How does a nanobody grip a surface where oily and aromatic side chains lie beside positive charges and small hydroxyl groups? That is the problem posed by this site on a type II toxin-antitoxin mRNA interferase toxin of the RelE/StbE family, from Candidatus Shapirobacteria. All structures and binding effects here are predicted rather than measured, and they may be mistaken.

Target, possibly one domain of the protein: MKVIFDTKFRKIIKKRFPKSSMVRYQFTNRLKMFIDDPKNDVLKCHKLTGKMAGLNAMSVNGDVRAIYYMKCEDVACFIDIGTHNQVYGK

Starting nanobody: QVQLQESGGGLVQAGGSLRLSCAASGRLSDNSVSGWFRQAPGKEREFVAAIDRSGSDINYADSVKGRFTISRDNAKNTVYLQMNSLKPEDTAVYYCAAWRIRGPLVVEDYWGQGTQVTVSS

Predicted structure:
């Protein structure tokens, strides 16, 4: 699996999770697992429905989710990251 | 190559205080973050606190907010963890770590060997 980051994702992660935040470390570790095998059970990767149809969620920790779409068969583009409320509860 | 060495661990009564130190051998980059993790027996290693090179970007785990304070002395290349109001639940091996950030990712990390903190009731 190849991974790219949307320009807004880069801004969002810096704003919500400064470099001292554990989420930076957790996201890096989960992304390595995703690159190796996106079906790894720890990641809880799944398709979203409704207004977020066409997007997918990856678990970063108990509360934090990273949102991506498949640009092509083997390329995922990450667009958002945040707590459950920040990502889903708009 | 950077090596990290912790000191200041030990046995303390509940309600007491300890100050951990982490000295780095070698130069950490300007975009580095230094911090503390801990691991209790049978548990996964958990984040405690982190501080960037400037000292302006500080983060704590919720379980230690208001009790622990992270600080640094760049002239001594040392990071400190002041641990107050200690509880038996704080008993763990405390690991010093340093890492670099590039874009959204952590790149390159360094770890100390750990120092035991035991809080008796």
């Amino acid at each position: 699996m190849k991974v790219i980051f949307d320009t807004k994702f880069r801004k969002i992660i810096k704003k919500r999770f400064p470099k001292s935040s554990m989420v930076r470390y957790q996201f890096t570790n989960r992304l390595k697992m995703f690159i190796d095998d996106p079906k790894n059970d720890v990641l809880k990767c799944h398709k979203l429905t409704g207004k977020m149809a066409g997007l997918n969620a990856m678990s970063v920790n108990g509360d934090v989710r990273a949102i991506y779409y498949m640009k092509c068969e083997d390329v995922a583009c990450f667009i958002d990251i945040g707590t459950h409320n920040q990502v889903y509860g708009k | 190559q950077v090596q990290l060495q912790e000191s200041g661990g030990g046995l303390v009564q509940a309600g007491g205080s300890l100050r951990l130190s982490c000295a780095a051998s070698g130069r950490l980059s300007d975009n580095s973050v230094s911090g503390w993790f801990r691991q209790a027996p049978g548990k996964e290693r958990e984040f405690v606190a982190a501080i960037d090179r400037s000292g302006s970007d500080i983060n704590y785990a919720d379980s230690v907010k208001g009790r622990f304070t992270i600080s640094r002395d760049n002239a001594k290349n040392t990071v400190y963890l002041q641990m107050n109001s200690l509880k038996p639940e704080d008993t763990a091996v405390y690991y010093c770590a340093a890492w670099r950030i590039r874009g959204p990712l952590v790149v390159e990390d360094y770890w100390g060997q750990g120092t035991q903190v035991t809080v008796s009731s």

Numbering runs sequentially along each chain, not by an antibody scheme. Every swap is in the binder and is made on the template, the best design so far. At the start, CDR1 and CDR2 meet the target loop carrying K19 and S20, while CDR3 lies against helical residues and the strand residue F5.

Q: Does L105F in CDR3 reduce affinity for the target?

A: No, predicted affinity stays about level. The ring touches target F5, F27 and L31, as leucine does, while binder P104 trades target F5 for R10. The added bulk seems to buy nothing, and L105 stays.

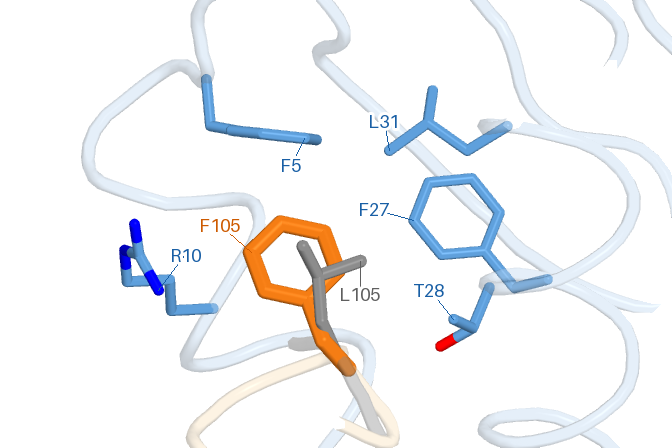
L105F near target F5, F27 and L31, with the old side chain gray, the new one orange and target residues blue. The close-ups each come from a single predicted structure, whose polar contacts are dashed; the description keeps to bonds found in a majority of the models.

Q: The claim is that L105I+V106F, both in CDR3, would impair recognition. True?

A: Not true; recognition is predicted to improve. I105 keeps target F5 and F27 and exchanges L31 for T28. Like valine, F106 rests on target Y25 and T28 and hydrogen-bonds to T28 through its backbone. Its ring may cover Y25 better, though neither swap is isolated. Despite losing the hydrogen bond from binder D109 to Y25, this becomes the template.

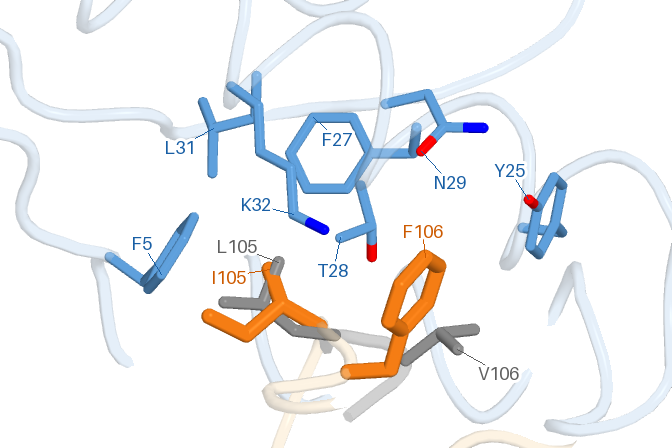
L105I+V106F near target F5, Y25, F27 and T28.

Q: With P104E in CDR3, is binding tightened or loosened?

A: Greatly loosened, by the look of the prediction, which finds no reliable bound position. Proline nestles against target F5, F9 and I13, and a carboxylate would probably pay dearly to shed its water there. P104 stays.

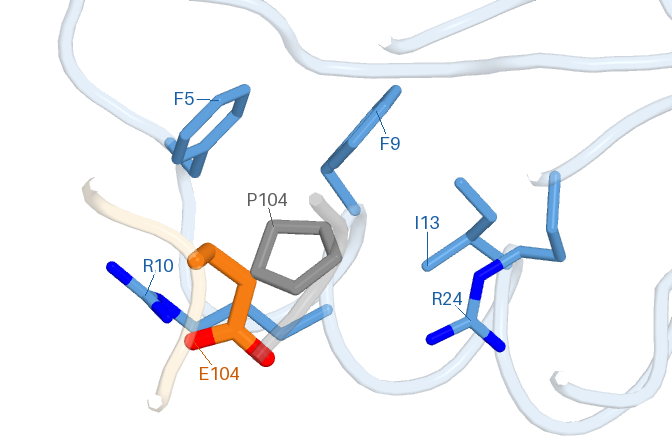
P104E laid onto the template's pose, near target F5, F9 and I13.

Q: Does D57N in CDR2 make a better or a worse binder?

A: A far worse one in the model, with no convincing complex. Aspartate hydrogen-bonds to target S20 and the backbone of K19. Asparagine is similar in size but neutral, with a donor replacing an acceptor, so charge or acceptor pattern probably matters. D57 stays.

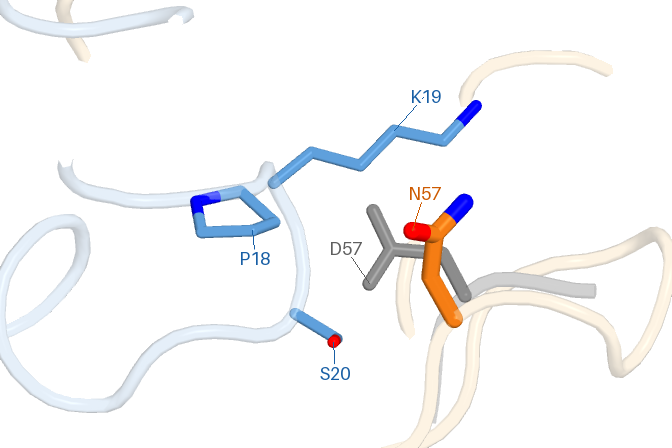
D57N near target P18, K19 and S20.

Q: How does V33A+I58L+N59R+I105V, spanning all three CDRs, rate as a modification?

A: Very harmful, as computed; the binder finds no settled placement. In the template, V33 touches target K19 and S20, I58 grazes S20, N59 meets S20 and S21, and I105 meets F5, F27 and T28. Lost packing or a positive charge near K19 could be responsible. The template stands.

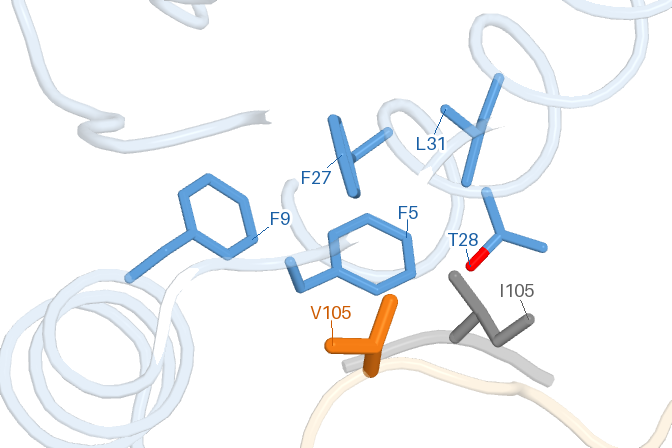
I105V near target F5, F27 and T28.

Q: Relative to the template, is P104V+F106I a tighter or a looser binder?

A: Much looser, the model says. V104 keeps proline's partners and adds target R10, and I106 retains target Y25 and T28. However, binder I105 loses target F27 and T28, suggesting that CDR3 sits differently. Either swap could be the cause, and neither is kept.

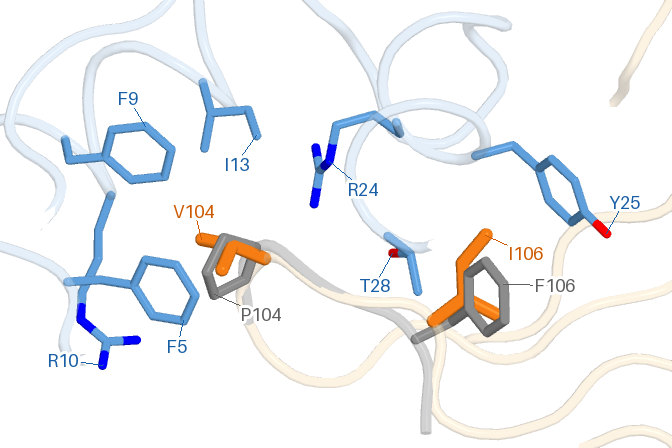
P104V+F106I near target F5, F9, R10, I13 and Y25.

Q: Does D52E+F106Q, in CDR2 and CDR3, reduce affinity?

A: Yes, predicted affinity falls sharply. E52 preserves the salt bridge to target K19, and Q106 still reaches target Y25 and T28. Yet binder D57 loses hydrogen bonds to K19 and S20, and binder I105 leaves target F5. A longer acid or a missing ring may unsettle its neighbours. The template stands.

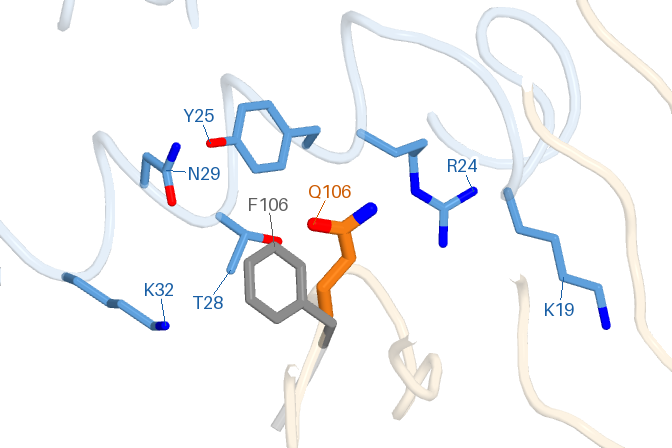
F106Q near target Y25 and T28.

Q: The claim is that D52M+N59L+I101V+F106L would impair recognition. True?

A: True, predicted recognition is badly impaired, and no dependable complex forms. Methionine cannot make D52's salt bridge to target K19. The other swaps alter side chains that meet target S20 and S21 (N59), K19 (I101), and Y25 and T28 (F106). Blame cannot be divided, and all are dropped.

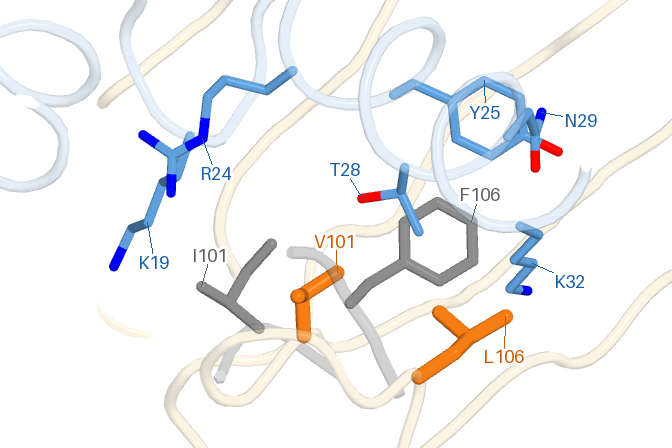
F106L+I101V laid onto the template's pose, near target K19, Y25 and T28.

Q: With F106L alone, is binding tightened or loosened?

A: Greatly loosened, by the look of the model, which cannot place the binder with confidence. Leucine is still hydrophobic, so this template probably relies on the flat ring against target Y25 and T28. This swap could by itself account for the previous result. F106 stays.

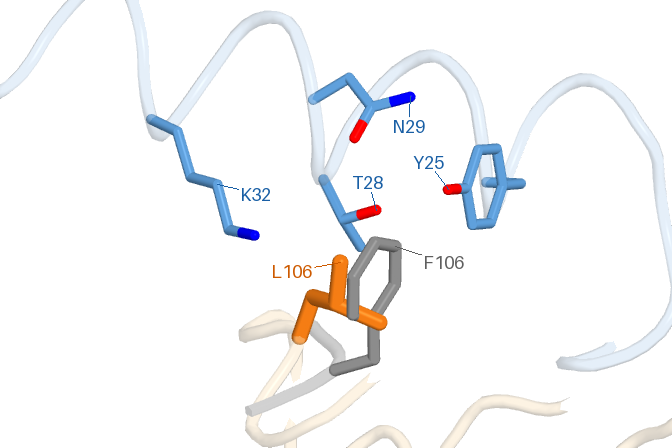
F106L near target Y25, T28, N29 and K32.

Q: Does I58Q+I101V+I105V+D109G make a better or a worse binder?

A: Neither; predicted binding stays comparable. Q58 still only brushes target S20, V101 keeps K19, V105 gives up F5, and G109 drops a faint touch on Y25. Binder D52 loses its salt bridge, while binder P104 and F106 gain contact with target R24. Gains and losses may cancel, and the template stands.

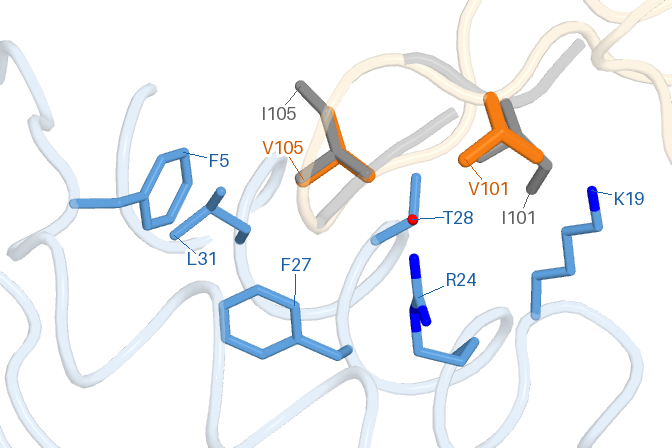
I105V+I101V near target F5, K19, F27 and T28.

Q: How does D57R+F106I rate as a modification?

A: Very harmful, most likely, with no trustworthy complex predicted. Arginine replaces the hydrogen-bonding acid with a positive charge beside target K19, and isoleucine removes the ring from target Y25. Both positions have proved sensitive alone, so either could suffice. Neither swap is kept.

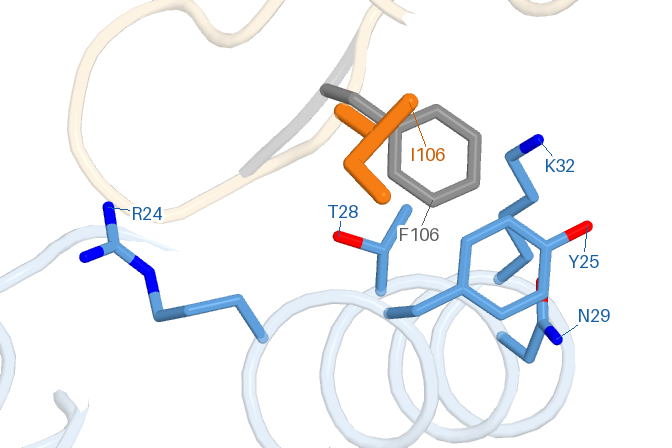
F106I near target Y25 and T28.

Q: Relative to the template, is V33E+D52T+F106Y+D109N tighter or looser?

A: Far looser by prediction, with no clear binding position. E33 puts a charge where valine touches target K19 and S20, and T52 cannot form the K19 salt bridge. Y106 adds a hydroxyl to the ring on target Y25, and N109 alters a marginal contact there. Tyrosine cannot be judged separately, and the template stands.

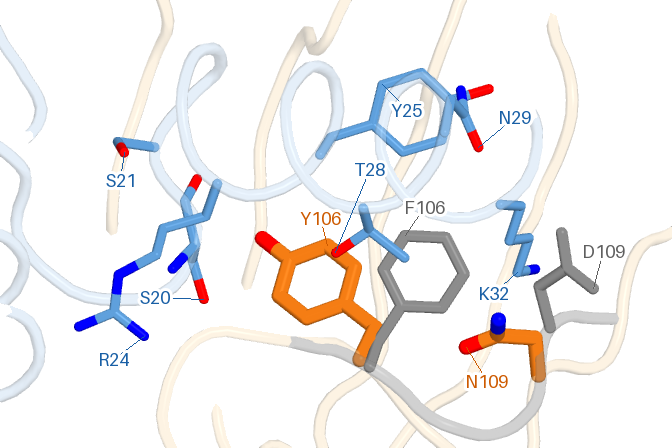
F106Y+D109N near target R24, Y25 and T28.

Q: Does A50I in CDR2 reduce affinity?

A: Yes, it reduces predicted affinity. Isoleucine touches target S20 as alanine does, but binder V33, N59 and I105 lose target S20, S21 and F5 respectively. Although binder F106 gains target R24, the branched side chain seems to crowd a snug spot. A50 stays.

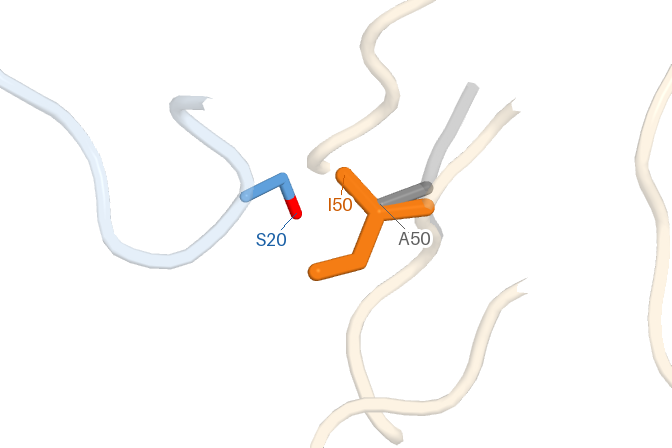
A50I beside target S20.

Q: The claim is that N59W in CDR2 would impair recognition. True?

A: Not true; modelled recognition improves. Tryptophan keeps asparagine's contacts with target S20 and S21 and extends to M22. Binder F47 gains S21, D52 gains a backbone hydrogen bond to S20, and D57 trades a hydrogen bond to S20 for contact with K19. The broad indole probably covers this loop more fully. This becomes the template.

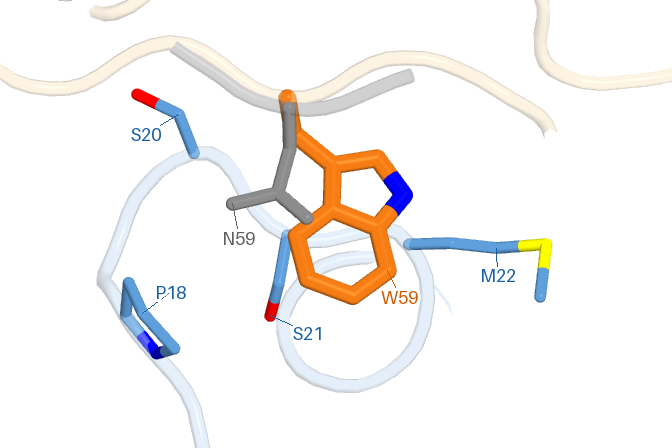
N59W near target S20, S21 and M22.

Q: With G103Y in CDR3, is binding tightened or loosened?

A: Greatly loosened, by the look of it, as no credible complex is modelled. Glycine's backbone hydrogen-bonds to target R24. Tyrosine may not fit there, or may forbid a bend that glycine allows. G103 stays.

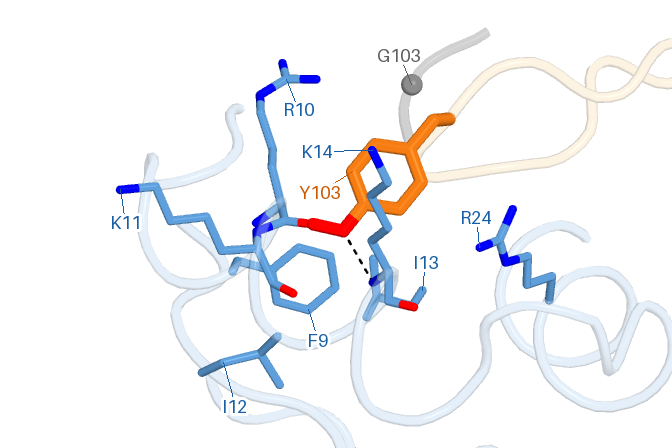
G103Y near target R10, I13 and R24.

Q: Does N31E+W99L+I101Y+P104V, in CDR1 and CDR3, make a better or a worse binder?

A: A better one, as predicted. Where N31 has no lasting contact, E31 forms a salt bridge with target K19, while binder D52 loses its own. Y101 reaches target R24 as well as K19. V104 exchanges target F9 for R10 and F27, keeps F5 and I13, and hydrogen-bonds to R24 through its backbone. L99 only skims target Y25, where tryptophan rests firmly, and binder D57 gains hydrogen bonds to S20.

No swap earns sole credit, but P104V evidently can be accommodated, despite its earlier showing with F106I. This becomes the template.

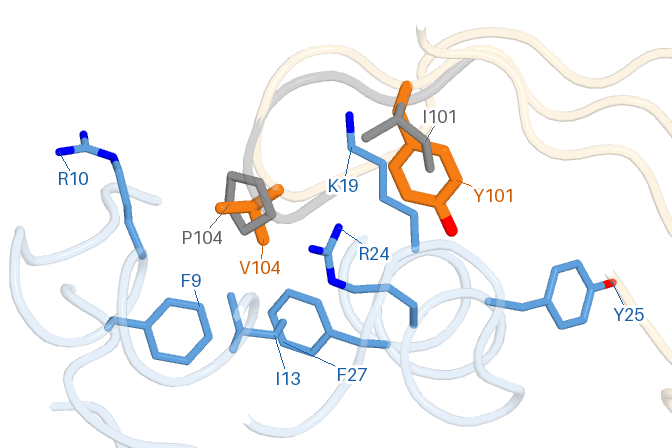
P104V+I101Y near target R10, I13, K19, R24 and F27.

The best design overall carries N31E+N59W+W99L+I101Y+P104V+L105I+V106F. It is predicted to bind far better than the start, with a confidently modelled interface.

Final nanobody: QVQLQESGGGLVQAGGSLRLSCAASGRLSDESVSGWFRQAPGKEREFVAAIDRSGSDIWYADSVKGRFTISRDNAKNTVYLQMNSLKPEDTAVYYCAALRYRGVIFVEDYWGQGTQVTVSS

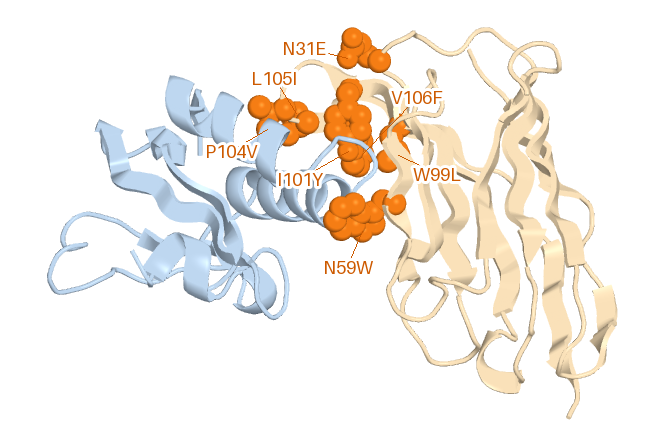
The whole final complex, with the target pale blue, the binder pale orange and side chains that differ from the start as orange spheres.

Around target K19 to M22, the predictions favor aspartate at binder position 57 for hydrogen bonding, a small alanine at 50 and a broad tryptophan at 59. The best designs also offer K19 an acidic partner, from 52 or 31, and the final one lays tyrosine 101 against target K19 and R24.

In CDR3, they favor glycine at 103, a compact nonpolar residue at 104 against target F5 and I13, a hydrophobic one at 105 against F27, and phenylalanine at 106 against Y25 and T28. Binder positions 58 and 109 appear to matter less. The predictions argue against neutralizing D57, adding bulk at 50 or 103, placing an acid at 104, or giving up the ring at 106.